# Shaping a nanobody against a putative methyltransferase

A tryptophan, the second-to-last residue of the target chain, marked one edge of the binding site. The target was a putative SAM-dependent methyltransferase from Desulfitobacteriaceae, and the site ran from that tryptophan across several helices to a short strand and a loop. The binder was a nanobody of 119 residues. All structures and binding effects described here were predicted by computer, and none was measured.

Target sequence: MTFSLTLGPRLQSVASLVPLGARLGDIGTDHAYLPIALVEGRKITQAVAVDVHEGPFQSALAAVKLRRLEEVIDVRFGDGLKPLKAGEVDVLTLAGMGGKTMLEIFKARPEVLDFVTDLIVQPQGGEGAVRLSLLNSRWLLKTEQLIKEEERIYTVMAFSREEGCNLADLTLMKDVWYQRLSSRILEGTRSAEYQTIIDKLVWHFGPLILEEHSNLLQENLADYCVMLKRRLEQMKQSNKSETLERIKEVSEELALVEGIIEWQ

Starting nanobody: QVQLVESGGGLVQAGGTLKLSCAASGSISRFLVMAWYRQAPGKQRELVASINRFDFTKYADSVKGRFTISKDNAENTLYLRMNSLKPEDTAVYYCKAIHRLSGSVYSYWGQGTQVTVSS

Residues are numbered sequentially along each chain, not by an antibody scheme. In the starting model, the nanobody's CDR2 loop lay against the target's Val176, Gln179 and Trp263, while CDR1 covered Met173. CDR3 reached the target's Leu208 and Glu212 and paired with its strand at Lys142. Each candidate was built on the best design so far and compared with it.

## Candidate 1

The swap was serine 107 to valine, in CDR3. The serine had only grazed the target's Gly164 and Asp169.

Predicted affinity was far higher, and the valine was carried forward. It also made only light contact, now including the target's Cys165, while the binder's Arg100 gained a hydrogen bond to the backbone of the target's Glu144. These changes hardly explain so large a gain. Valine favors an extended backbone and may have steadied CDR3.

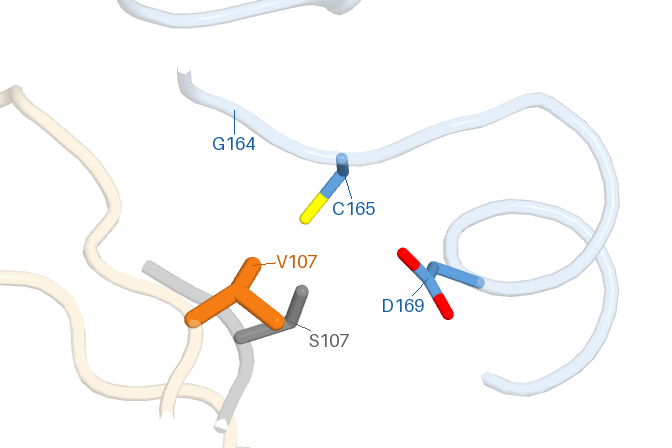
Serine 107 to valine, with the old side chain in gray, the new one in orange and the target's Gly164, Cys165 and Asp169 in blue. Here and below, any dashes link polar atoms that lie close in one sampled model; the text counts only contacts that most of the models share.

## Candidate 2

In CDR2, phenylalanine 56 was changed to isoleucine. The ring had rested against the target's Val176, Gln179, Arg180 and Trp263.

This candidate was predicted to bind worse and was dropped. Isoleucine reached only Val176. Although both side chains are hydrophobic, the shorter, branched one apparently could not span the surface that the flat ring had covered.

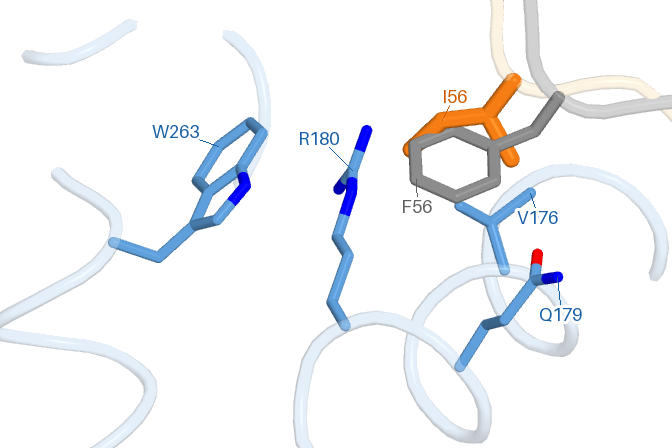
Phenylalanine 56 to isoleucine, with the target's Val176, Gln179, Arg180 and Trp263.

## Candidate 3

Here the swap was valine 105 to tryptophan, in CDR3. The valine had formed a backbone-to-backbone hydrogen bond with the target's Lys142 and nestled among that residue, Gly164, Cys165 and Leu208.

Predicted affinity was far lower, so valine stayed. The nanobody shifted, and the tryptophan lay against the target's Met173, Leu208 and Glu211, without the bond to Lys142. Some contacts formed elsewhere, but the binder's Phe56 lost Val176 and Arg180 of the target. The indole was probably too large for the space beside the strand.

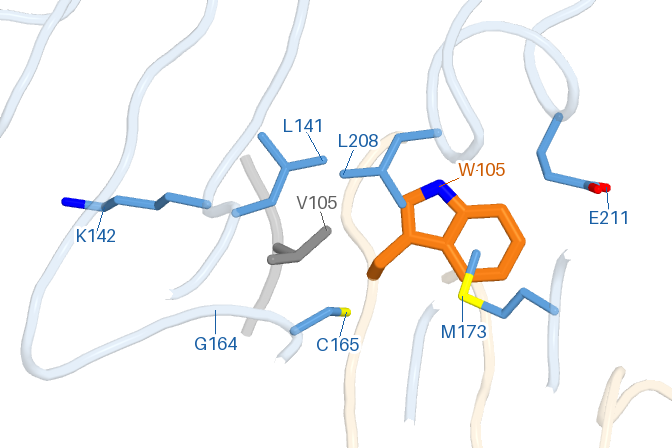
Valine 105 to tryptophan, with target residues including Lys142, Cys165, Met173, Leu208 and Glu211.

## Candidate 4

The next swap, phenylalanine 54 to tryptophan, lay in CDR2. In the best design so far, this phenylalanine only brushed the target's Arg180 and Glu211.

Predicted affinity was essentially unchanged, and the swap was not kept. The new ring leaned on the target's Trp263, but added aromatic surface seemed to be worth little at this edge of the site.

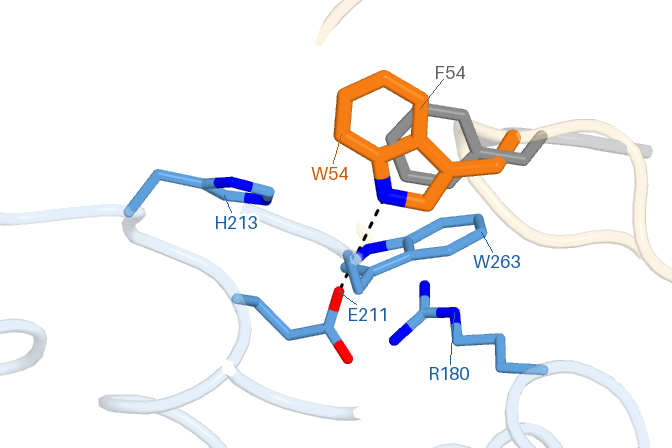
Phenylalanine 54 to tryptophan, with the target's Arg180, Glu211, His213 and Trp263.

## Candidate 5

Two CDR3 swaps came together: arginine 100 to valine and serine 104 to tyrosine. On the target, the arginine had formed a salt bridge with Glu212, lain against it and Leu208, and hydrogen-bonded to the backbones of Glu144 and Leu208. The serine had hydrogen-bonded to the target's Thr143.

The pair was predicted to bind about equally well, and neither swap was retained. Val100 touched the target's Leu208 and Glu211, and Tyr104 rested on Thr143. The binder's Asn52 gained contacts while its Phe56 lost several. The arginine's polar bonds thus appeared replaceable, although opposing effects may have cancelled.

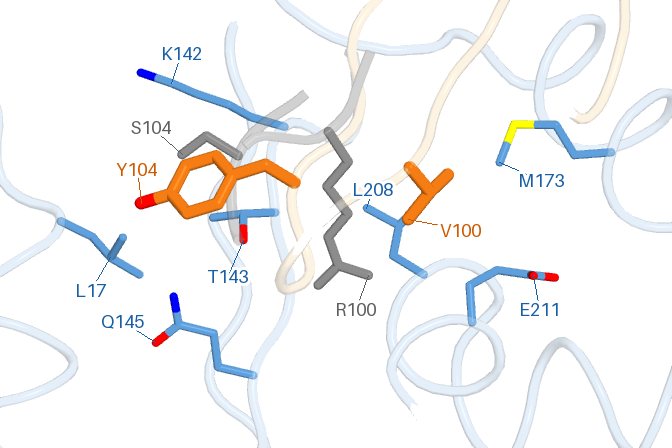
Arginine 100 to valine and serine 104 to tyrosine, with target residues including Thr143, Leu208 and Glu211.

## Candidate 6

A single swap, arginine 100 to tyrosine, replaced the same side chain, which had linked the target's Glu144, Leu208 and Glu212.

Predicted affinity fell, and the candidate was set aside. Tyrosine still bonded to the Glu144 backbone and touched Leu208 and Glu212, but a hydrogen bond replaced the salt bridge. The binder's Phe56 also lost the target's Arg180 and Trp263. Since candidate 5 had tolerated losing the charge, the rigid ring may have been the difficulty.

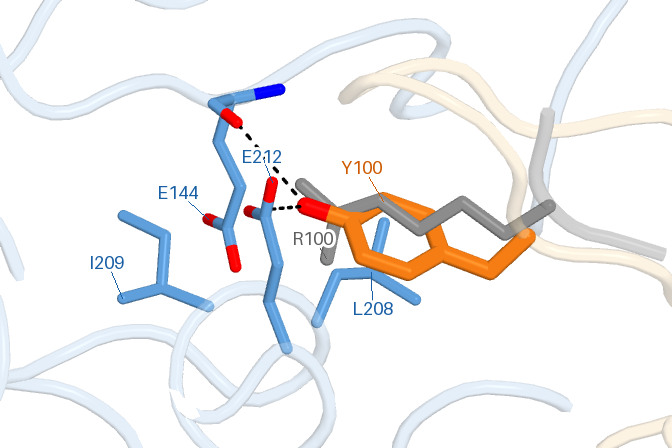
Arginine 100 to tyrosine, with the target's Glu144, Leu208, Ile209 and Glu212.

## Candidate 7

This candidate combined asparagine 52 to phenylalanine, in CDR2, with arginine 100 to leucine. The asparagine had made only glancing contact with the target's Val176 and Arg180, and the arginine still held its salt bridge to Glu212.

It was predicted to bind better and became the best design so far. Phe52 covered the target's Leu172, Met173 and Val176, a hydrophobic helix face well suited to a ring. Leu100 lay against the target's Leu208, Glu211 and Glu212. The backbones of the binder's Ser102 and Gly103 gained hydrogen bonds to Glu212, and Gly103 also paired with the target's Glu144. Neither swap was tested alone, so the credit could not be divided.

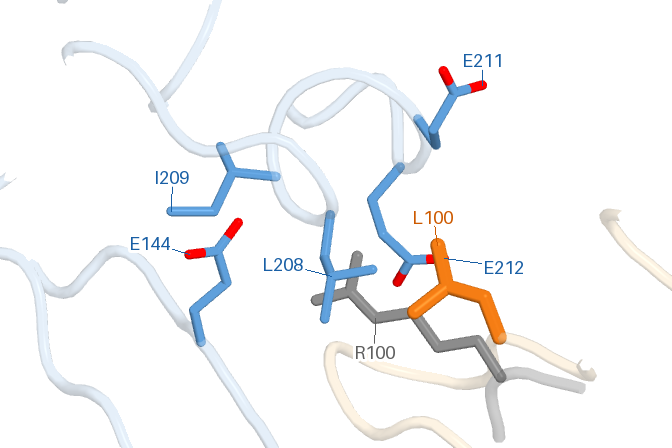
Arginine 100 to leucine, with the target's Glu144, Leu208, Ile209, Glu211 and Glu212.

## Candidate 8

The swaps were phenylalanine 54 to leucine and leucine 100 to tyrosine. The phenylalanine now rested on the target's Trp263, and Leu100 on its Leu208, Glu211 and Glu212.

The combination was predicted to bind worse and was discarded. Leu54 found no lasting contact. Tyr100 hydrogen-bonded to Glu212 but missed Glu211, and the binder's Ser102 lost its bond to Glu212. Either swap could have been responsible, though the result agreed with tyrosine's showing in candidate 6.

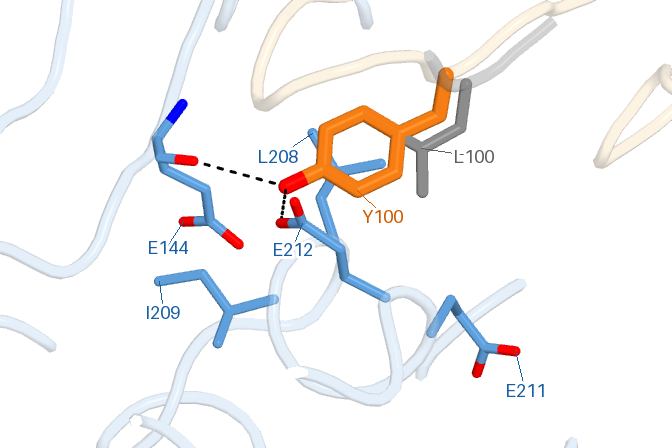
Leucine 100 to tyrosine, with the target's Glu144, Leu208, Ile209, Glu211 and Glu212.

## Candidate 9

The swap phenylalanine 54 to aspartate replaced the ring that lay against the target's Trp263.

Predicted affinity was higher, and the aspartate was carried forward. It formed a salt bridge with the target's Arg180 and a hydrogen bond to Trp263. Elsewhere, the binder's Ser50 met the target's Leu172, and the Thr57 backbone bonded to the target's Gln179. Arginine and the indole NH both donate hydrogen bonds, which probably explains why a carboxylate helped where a larger ring had not.

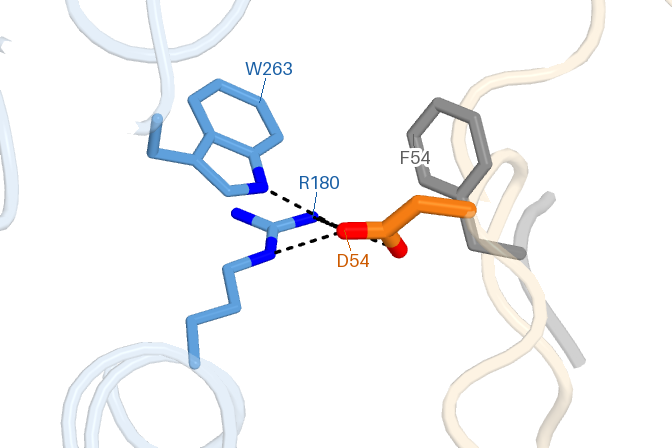
Phenylalanine 54 to aspartate, with the target's Arg180 and Trp263.

## Candidate 10

In CDR3, serine 102 was changed to tyrosine. The serine had bonded to the target's Glu212 through its backbone.

No appreciable change in affinity was predicted, and serine remained. Tyrosine made the same backbone bond and added nothing, suggesting that the side chain mattered little.

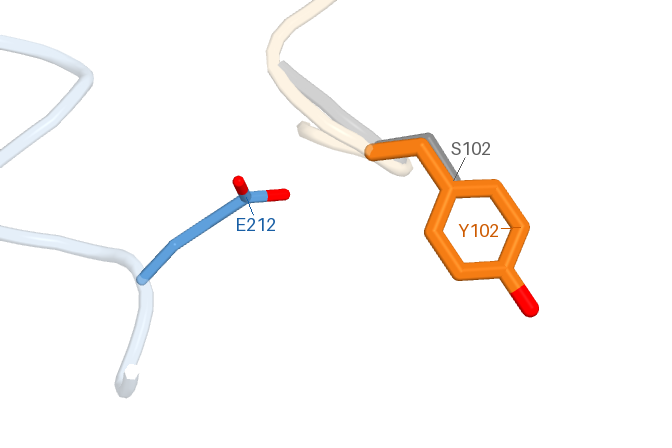
Serine 102 to tyrosine, with the target's Glu212.

## Candidate 11

Serine 104 to phenylalanine was paired with valine 105 to alanine. The serine had touched and hydrogen-bonded to the target's Thr143, while the valine sat among its Lys142, Gly164, Cys165 and Leu208.

Predicted affinity stayed about level, and the pair was not adopted. Phe104 lay against the target's Leu17 and Thr143. Ala105 kept the backbone bond to Lys142 but otherwise touched only Leu208, and neighboring backbone bonds rearranged. Alanine was evidently small enough to preserve the pairing, and the ring may have offset its lost contacts.

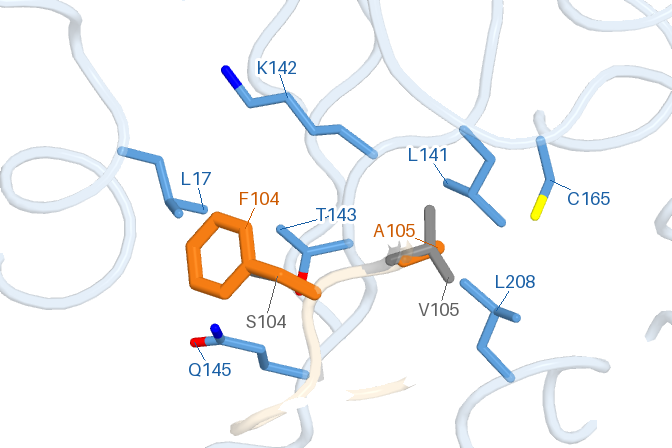
Serine 104 to phenylalanine and valine 105 to alanine, with target residues including Leu17, Lys142, Thr143 and Leu208.

## Candidate 12

The swap threonine 57 to serine altered a CDR2 residue whose backbone bonded to the target's Gln179.

The candidate was predicted to bind much as before, so threonine stayed. Serine kept the bond, as would be expected of a contact that did not involve the missing methyl group.

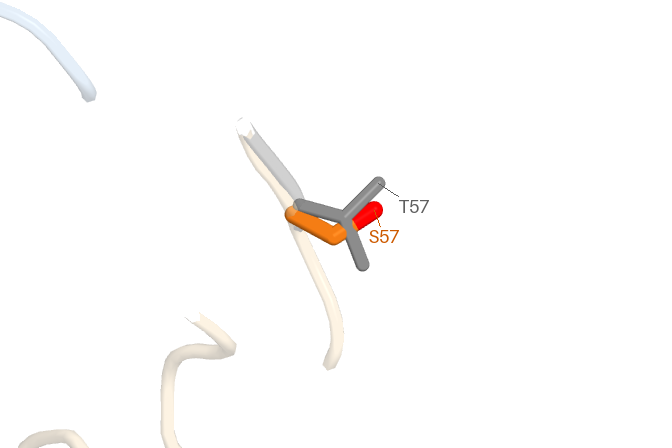
Threonine 57 to serine, with no target residue near enough to be drawn.

## Candidate 13

This candidate carried valine 105 to aspartate and valine 107 to histidine. Val105 had paired with the target's Lys142 and filled the space by Cys165 and Leu208, while Val107 had skimmed Gly164 and Cys165.

It was predicted to bind far worse, and both valines were retained. The nanobody adopted a different pose, in which Asp105 had no stable contact and His107 lay on the target's Met173. Burying a charge in a largely nonpolar space would be costly, but the histidine may have contributed too.

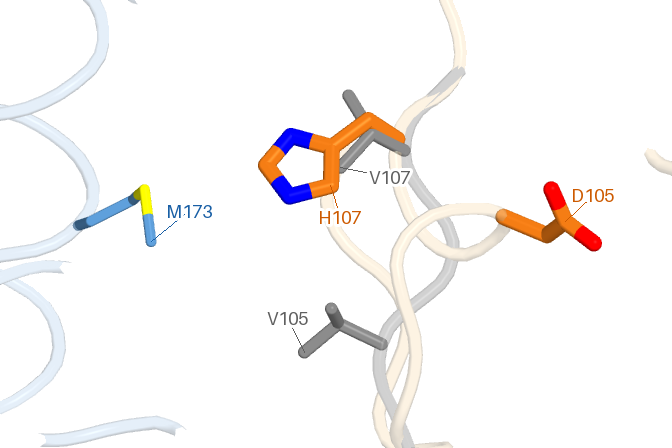
Valine 105 to aspartate and valine 107 to histidine, with the old binder laid onto the new pose and the target's Met173 drawn.

## Candidate 14

The swap valine 107 to alanine shortened a side chain that lightly touched the target's Gly164 and Cys165.

Predicted affinity was lower, and valine was kept. Alanine made no persistent contact. With both serine and alanine falling short of valine, branched nonpolar bulk seemed useful here, perhaps for supporting the loop as much as for touching the target.

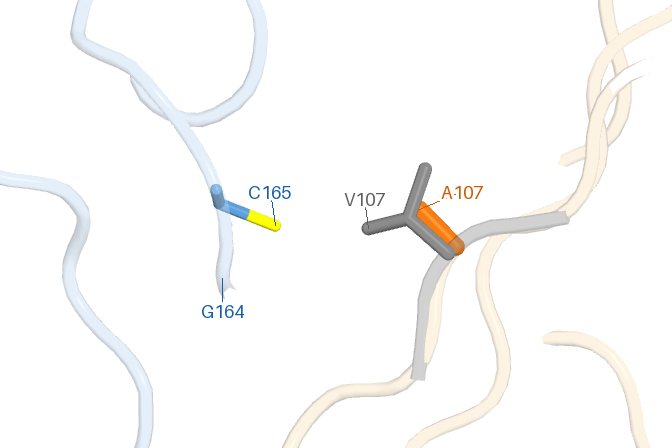
Valine 107 to alanine, with the target's Gly164 and Cys165.

## Candidate 15

In CDR3, glycine 103 was changed to phenylalanine. The glycine's backbone had bonded to the target's Glu144 and Glu212.

Predicted affinity hardly moved, and glycine stayed. Phenylalanine kept the Glu144 pairing and lay against the target's Gln145 and Glu212, but the bond to Glu212 disappeared and the binder's Ser104 lost some contact with the target's Thr143. Gains and losses appeared to balance.

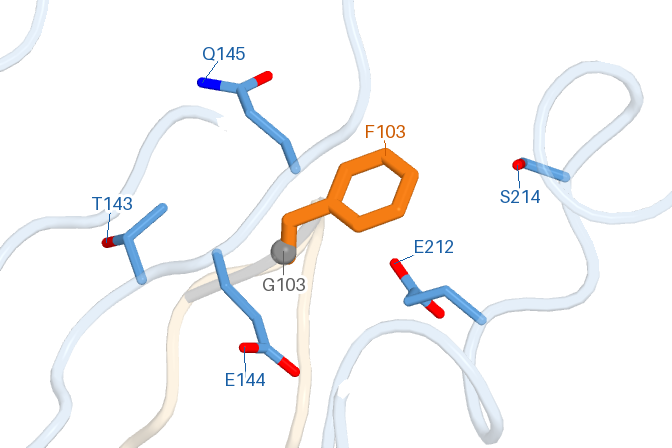
Glycine 103 to phenylalanine, with target residues including Thr143, Glu144, Gln145 and Glu212.

## The best design

Candidate 9 was the best overall, with a confidently modelled interface and far higher predicted affinity than the starting nanobody. It carried four swaps: asparagine 52 to phenylalanine, phenylalanine 54 to aspartate, arginine 100 to leucine and serine 107 to valine.

Final nanobody: QVQLVESGGGLVQAGGTLKLSCAASGSISRFLVMAWYRQAPGKQRELVASIFRDDFTKYADSVKGRFTISKDNAENTLYLRMNSLKPEDTAVYYCKAIHLLSGSVYVYWGQGTQVTVSS

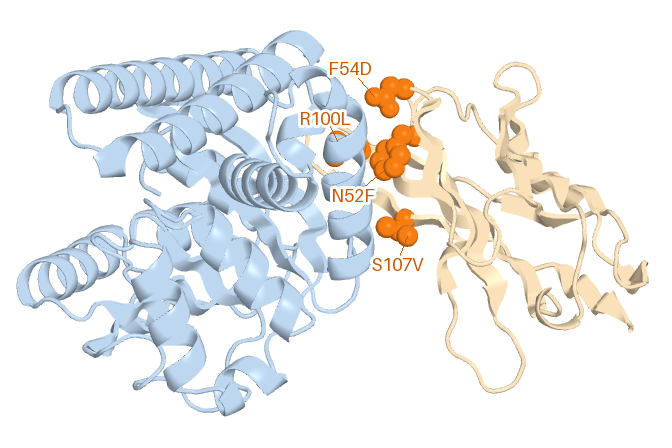
The whole final complex, with the target in pale blue, the binder in pale orange and the side chains that differ from the start as orange spheres.

## What this target wants from a binder

Along the target's helix from Leu172 to Arg180, the predictions favored phenylalanine at binder position 56 and aspartate at 54, facing Arg180 and Trp263. They also favored Phe52 over the hydrophobic helix face and Leu100 beside the target's Leu208, though only as a pair. The binder's Lys58 and Lys96 formed salt bridges with the target's Asp175 and Asp169, but were never varied.

Beside the target's strand and loop, the predictions favored a small nonpolar residue at binder position 105, preserving the backbone bond to Lys142, and valine at 107. Positions 57, 102 and 103 bonded through their backbones and tolerated the swaps tried, as did 104 within paired swaps.

The choices to avoid, by these predictions, were isoleucine at 56, tyrosine at 100 and serine or alanine at 107. So were tryptophan at 105 and the combination of Asp105 with His107, both of which moved the modelled nanobody out of its pose.